Engineer: One cysteine stands out at this site, the one that begins the namesake motif of our target, a bacterial iron-binding zinc finger CDGSH type domain-containing protein.

The target sequence, possibly a single domain, is: MSVEIVAKPNGPYVVSGDLSLLELRDGTGKLYDLEGKKRVFLCRCGASTTKPFCDGQHTKIGFQAAEEAVASEV

The starting nanobody is: QVQLVESGGGLVQAGGSLRLSCAASRRDDNLNAMAWFRQAPGKEREFVAKIYILNYATTYGDSVKGRFTISRDNAEYLVYLQMDSLKPEDTAVYYCAAYYFEDYDPDFGLSVYWGQGTQVTVSS

In silico complex, binder last:
Amino acid sequence: MSVEIVAKPNGPYVVSGDLSLLELRDGTGKLYDLEGKKRVFLCRCGASTTKPFCDGQHTKIGFQAAEEAVASEV
Amino acid sequence: QVQLVESGGGLVQAGGSLRLSCAASRRDDNLNAMAWFRQAPGKEREFVAKIYILNYATTYGDSVKGRFTISRDNAEYLVYLQMDSLKPEDTAVYYCAAYYFEDYDPDFGLSVYWGQGTQVTVSS
Repeated sequence: MSVEIVAKPNGPYVVSGDLSLLELRDGTGKLYDLEGKKRVFLCRCGASTTKPFCDGQHTKIGFQAAEEAVASEV
Repeated sequence: QVQLVESGGGLVQAGGSLRLSCAASRRDDNLNAMAWFRQAPGKEREFVAKIYILNYATTYGDSVKGRFTISRDNAEYLVYLQMDSLKPEDTAVYYCAAYYFEDYDPDFGLSVYWGQGTQVTVSS
């Protein structure tokens, strides 16, 4: 079982998998309750009104960040 | 292809209470928020209340704050609107809305889906 995080082109971080393996905490160390969900969506654009969770503001502000991972030399 | 079914509307005397419910047919983790709006004859659709699914944050329109309460049941994909201290000016068709992230959207944006509405009539 694993947790995957995908930075969607121009969109949120999509976190999926066995989220019981994941601890998401606020700045005081308090744990966010993910309610047994298998997917959560984290703000990447900085404009969400429900941070750390995405609320779709990335499309309203025209957020651009379709970066690709840079491959390492073998 | 998302259906929202409202229920609980009806006729009530001023000062009374009603509880509306809305069931969303799409039951997955892409659901971001559910909300209630209302529209009286000859008026624009007015925001009533919204609840975010994951962090339970709620917001209310100024005209209903303190009288209406939005809540949800995650296991059933249901949202409720408890309406207390009803006034004749609360008379309207009440619409449920649901906001989903869409995997098909390359920017992973939100789509909004609307119910058919339920009539609430408050008599003096």

How does it sit against that cysteine?

Analyst: The structures and binding outcomes here all come from computation, and none has been measured. Numbering is sequential along each chain, with no antibody scheme. The cysteine is target C54, flanked by F53 and D55. The nanobody's CDR1 reaches it and the target's K37 to R39 stretch, CDR2 lies against target L34, V40, T50 and F53, and CDR3 covers target K8, P12, F41 and H58.

Engineer: What does N32M/L54M do to the nanobody?

Analyst: Predicted affinity rises, and this variant becomes the baseline. In CDR1, N32 hydrogen-bonds to the target's C54 backbone, whereas M32 rests against target D55. In CDR2, M54 keeps the leucine's target partners, L34, K37, V40 and F53. Flexible methionine may fit these surfaces more closely, but either swap could supply the gain.

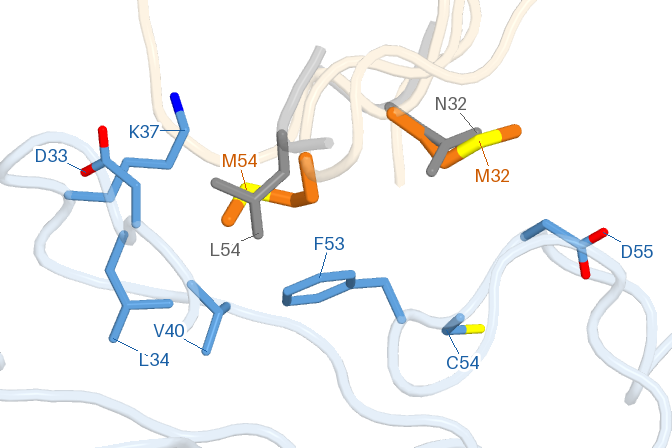
L54M and N32M near target L34, K37, V40, F53, C54 and D55, with old side chains gray, new ones orange and target residues blue. Only one of the repeated predictions is pictured each time, with dashes for its possible hydrogen bonds; the text follows the consensus of the predictions, so the two can differ.

Engineer: And N55G/A57R, both in CDR2?

Analyst: It scores above the baseline and replaces it. N55 lies against target T50 and F53, while glycine only grazes F53, and binder Y56 loses its hydrogen bond to target E35. However, where A57 has no lasting contact, R57 leans on target T50 and hydrogen-bonds to the T49 backbone. Arginine's reach plausibly outweighs the losses, though the glycine may also help.

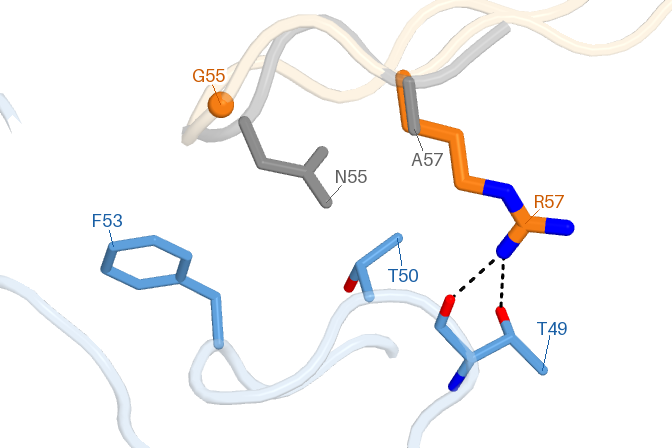
N55G and A57R beside target T49, T50 and F53.

Engineer: How about P106G/D107E in CDR3?

Analyst: The modelled interaction gets weaker, so the baseline stays. P106 brushes target P9, and D107 hydrogen-bonds to target N10 and, through its backbone, to H58. Neither replacement holds a steady contact. Binder D103 also moves its salt bridge from target R39 to K8. Removing proline's constraint may let the loop shift away from its hydrogen bonds.

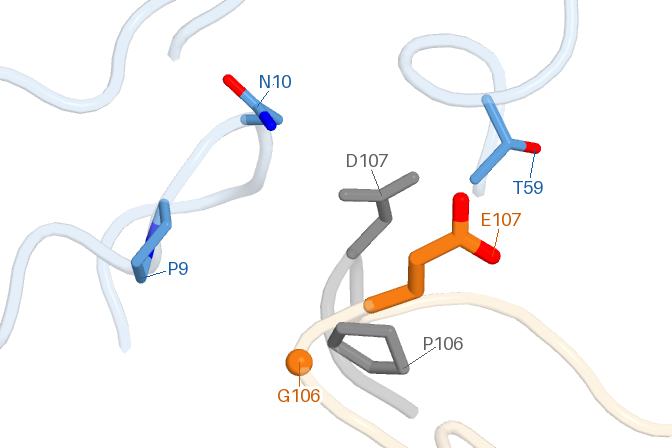
D107E and P106G with target P9, N10 and T59.

Engineer: What about P106G/D107E/F108I?

Analyst: The predicted effect is positive, and all three swaps enter the baseline. I108 gives up the phenylalanine's contact with target V14 but retains K8, P12, F41 and the backbone hydrogen bond to H58. E107 now lies against target N10 and hydrogen-bonds to it, G106 skims target K8 and P9, and binder D103 again switches to K8. Only F108I separates this from the previous variant, so it makes the difference in this background. A smaller hydrophobic side chain may let the loop settle.

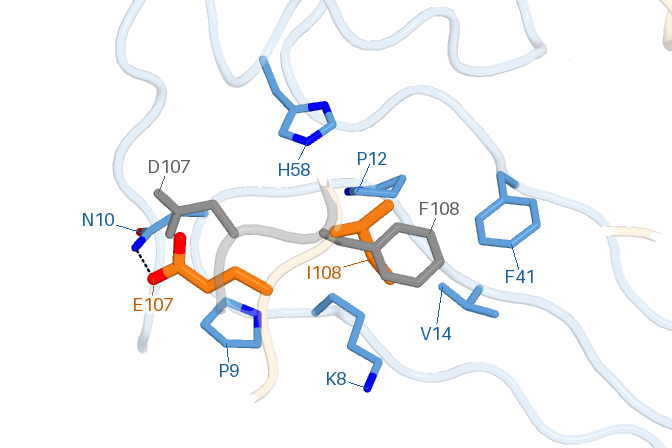
F108I and D107E among target K8, P9, N10, P12, V14, F41 and H58.

Engineer: What happens with D29T/F101D?

Analyst: Predicted affinity falls sharply, and the pair is dropped. The variant has no reliable docked structure, so only the old contacts can guide us. In CDR1, D29 forms a salt bridge with target K37 and hydrogen-bonds to the K38 and R39 backbone. In CDR3, F101 covers target F41 and C54. Threonine removes the charge and aspartate puts one against a nonpolar patch, so either could be costly.

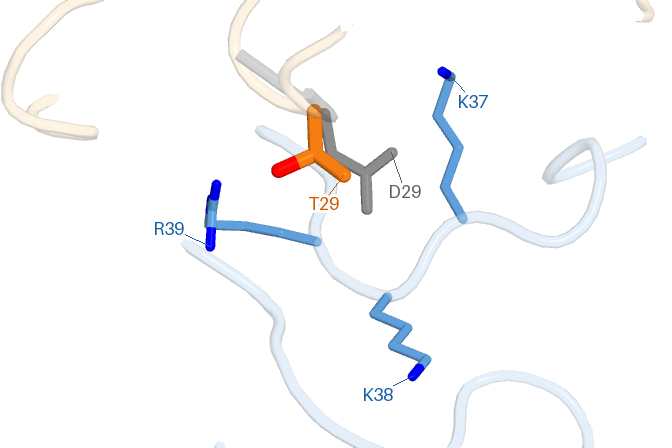
D29T, laid onto the earlier design's pose, beside target K37, K38 and R39.

Engineer: How does I53W/Y99E fare?

Analyst: It scores about level with the baseline, which stands. In CDR2, isoleucine and tryptophan alike only graze target E35 and K37. Position 99 in CDR3 has no stable target contact with either side chain. The added bulk and charge seem to find no partner.

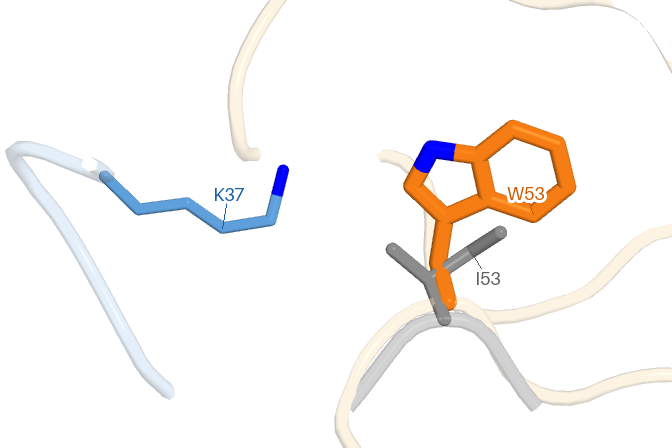
I53W next to target K37.

Engineer: And I53W/G109E/V112T?

Analyst: The predicted effect is neutral, and nothing carries forward. W53 remains at the edge of target E35 and K37. In CDR3, E109 brushes target T59 as glycine does, and position 112 stays off the interface. Binder D29 loses its salt bridge to target K37 without evident cost, which suggests that bridge alone isn't decisive.

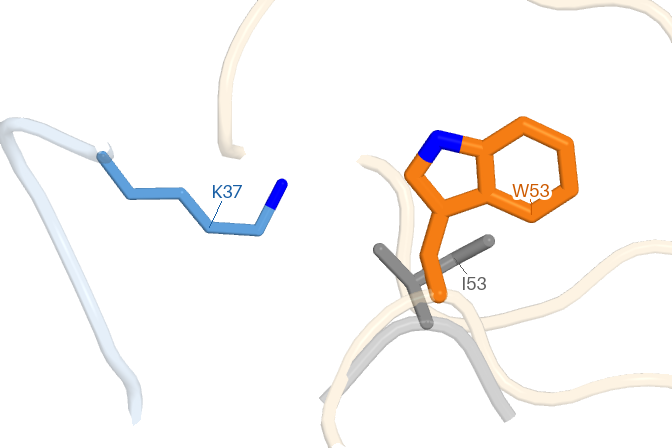
I53W and the neighbouring target K37.

Engineer: What does M32N/G106P give, restoring two starting residues?

Analyst: It is computed to be strongly unfavorable, so M32 and G106 stay. M32 sits against target D55, whereas N32 hardly reaches C54 or D55. P106 actually gains on glycine's light touch, resting on target P9 and making a backbone hydrogen bond to K8. The contacts therefore point toward the loss of methionine, although proline could strain the loop in ways they don't show.

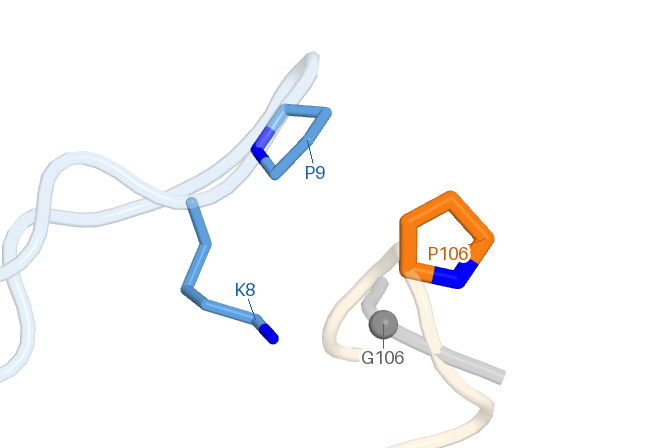
G106P alongside target K8 and P9.

Engineer: What about I53W/V112T on their own?

Analyst: Predicted affinity is essentially unchanged, and we keep the baseline. W53 again only skirts target E35 and K37, and T112, like valine, finds no steady partner. Binder G55 gains a backbone hydrogen bond to target E35, with no apparent benefit.

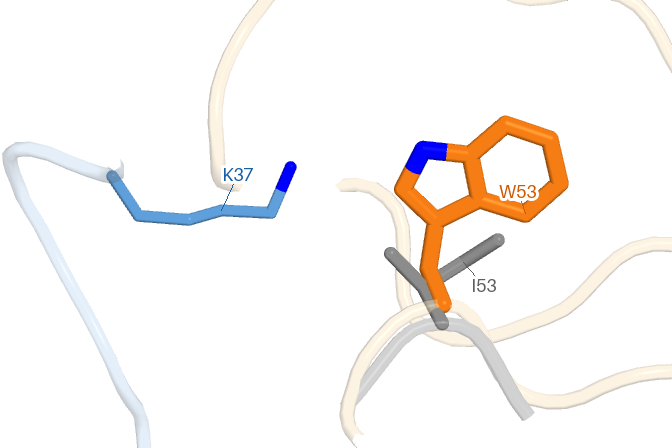
I53W shown with target K37.

Engineer: How does N30K/G55I compare?

Analyst: It scores below the baseline and is set aside. In CDR1, N30 hydrogen-bonds to target R39 and lies against F41, while K30 brings a positive charge close to that arginine. I55 gains contact with target T50 and F53, but the neighbouring binder M54 loses target L34 and V40, and binder D29 loses its salt bridge. Charge repulsion and crowding in CDR2 are both plausible causes.

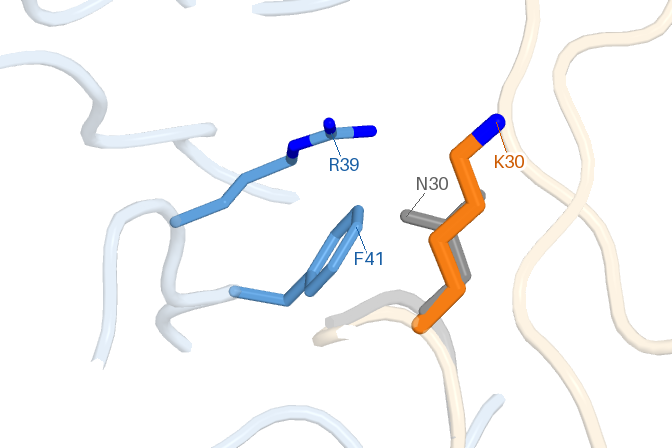
N30K near target R39 and F41.

Engineer: And I53W/D105Y/V112T?

Analyst: The modelled interaction holds about steady, so the baseline does too. Position 105 in CDR3 makes no lasting target contact as aspartate or tyrosine, nor does 112 as valine or threonine. W53 still just brushes target E35 and K37. These positions appear too peripheral for the swaps to matter.

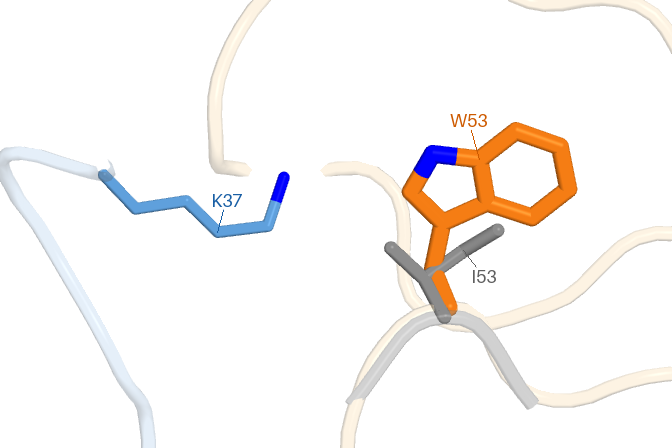
I53W with target K37 alongside.

Engineer: What comes of G106K/E107Q?

Analyst: The predicted effect is negative, and neither swap is kept. K106 grazes target K8 and P9 much as glycine does. Q107 lies against target P9, giving up the glutamate's hydrogen bond and close fit with N10. That loss may explain the result, as may making the loop more positive near target K8.

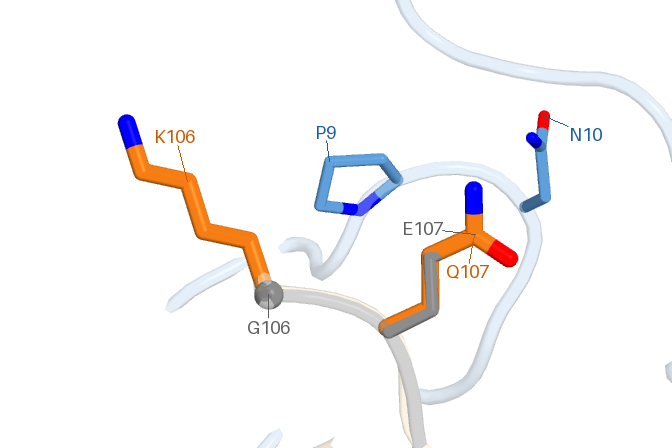
E107Q and G106K beside target P9 and N10.

Engineer: How about M32H/R57Y?

Analyst: The modelled interaction gets much weaker, leaving the baseline in place. H32 still touches target D55 and Y57 still touches target T50, but arginine's hydrogen bond to the T49 backbone is gone. Tyrosine presumably can't place a donor there, and histidine's rigid ring may fit less well than methionine. This variant can't separate the two.

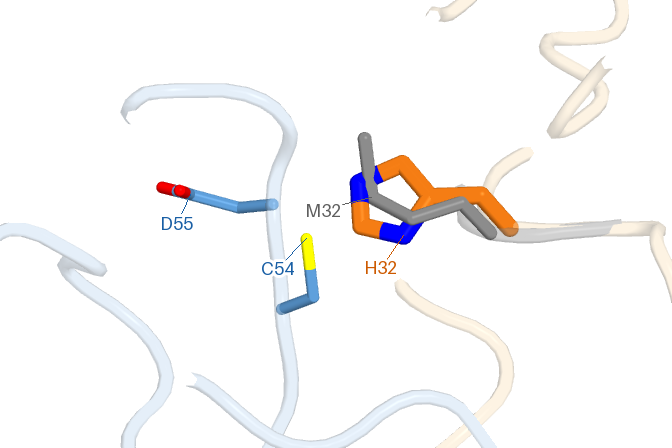
M32H against target C54 and D55.

Engineer: What does N30L/F101R/G109F do?

Analyst: It scores far below the baseline and is discarded. No trustworthy binding arrangement emerges, so the new contacts are unknown. Leucine can't make N30's hydrogen bond to target R39, arginine replaces the ring covering target F41 and C54, and phenylalanine adds bulk near target T59. Both variants that put a charge at binder 101 lose a dependable pose, which implicates that position without isolating it.

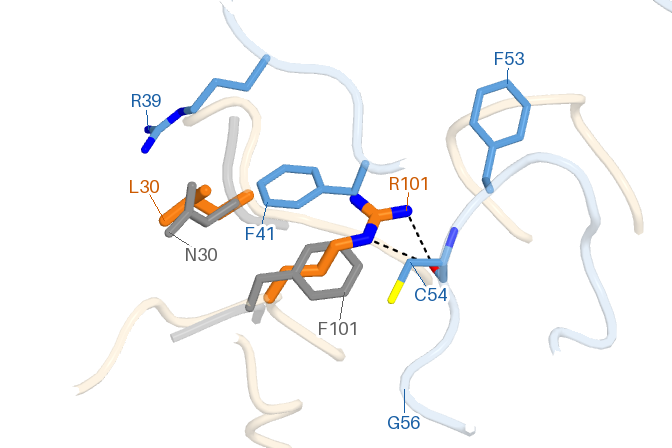
F101R and N30L with target R39, F41, F53, C54 and G56.

Engineer: And R57E/G106I?

Analyst: Predicted affinity falls a long way, so the baseline stands. E57 keeps contact with target T50 but loses the T49 hydrogen bond, as expected of a carboxylate, which can't donate to a backbone carbonyl. I106 only skims target P9, and binder E107 comes away from target N10. Branching at 106 may distort the loop, so both regions could contribute.

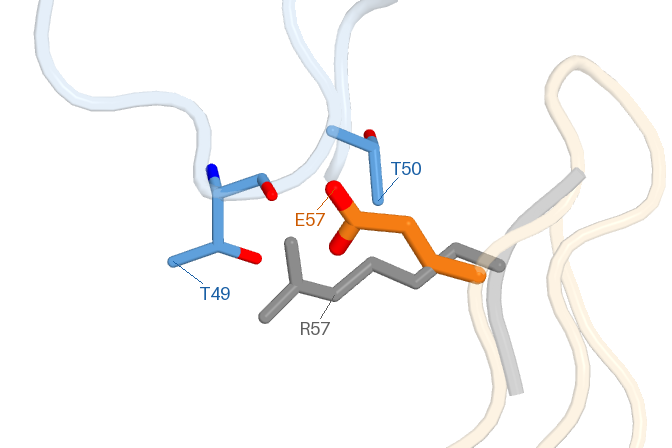
R57E beside target T49 and T50.

Engineer: What about M32H/G106A?

Analyst: The pair is computed to be highly unfavorable and isn't adopted. H32 keeps contact with target D55 and adds a hydrogen bond to the C54 backbone, while A106 grazes target K8 and P9 like glycine. Binder D29 loses its hydrogen bond to the target's R39 backbone. These small changes don't readily explain so large a drop.

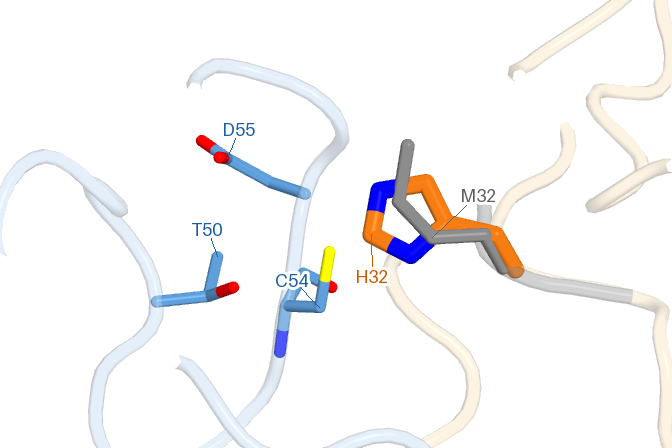
M32H near target T50, C54 and D55.

Engineer: How does R57N/D103V/G109P come out?

Analyst: The predicted effect is strongly negative, and the baseline is retained. N57 touches target T50 but seems too short to bond to T49. In CDR3, V103 trades the salt bridge to target K8 for contact with F41, and P109 still only brushes target T59. Binder D29 also loses its bond to the target's R39 backbone. Several polar links go together, so no single swap takes the blame.

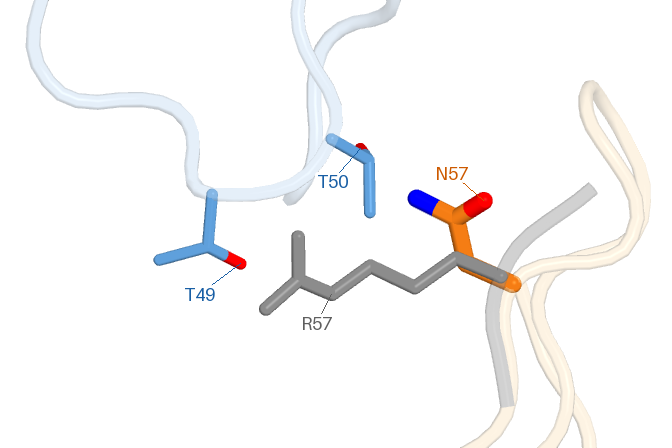
R57N with target T49 and T50.

Engineer: Which design is best overall?

Analyst: The one carrying N32M/L54M/N55G/A57R/P106G/D107E/F108I. It scores far above the starting nanobody, though its predicted interface is only moderately confident.

Its sequence is: QVQLVESGGGLVQAGGSLRLSCAASRRDDNLMAMAWFRQAPGKEREFVAKIYIMGYRTTYGDSVKGRFTISRDNAEYLVYLQMDSLKPEDTAVYYCAAYYFEDYDGEIGLSVYWGQGTQVTVSS

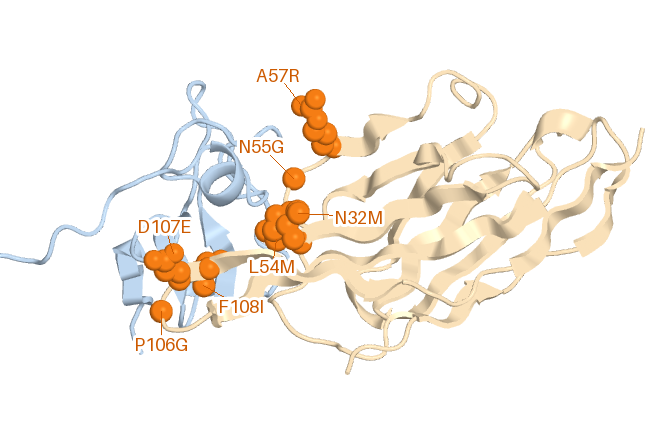
The whole final complex, with the target pale blue, the binder pale orange and side chains that differ from the start as orange spheres.

Engineer: So what does this target want from a binder?

Analyst: The predictions favor hydrophobic contacts surrounded by well-placed polar ones. That means binder F101 over target F41 and C54, the compact I108 against K8, P12 and F41, M54 among L34, V40 and F53, and M32 on D55. Binder 57 appears to need a long hydrogen-bond donor, arginine, to reach the target's T49 backbone.

The target's basic residues suit acidic or neutral polar partners: binder D29 at K37, N30 at R39 and D103 at K8. Binder E107 meets target N10, and framework R72 and N74 hold target E35. Glycine is favored at binder 55 and, alongside I108, at 106. The swaps tried at binder 53, 99, 105 and 112 make little predicted difference.

Most swaps come in groups, so individual preferences are inferences. With that caveat, the predictions argue against a charge at binder 101, a positive side chain facing target R39, replacing binder M32 or R57, and adding bulk at either of those glycines.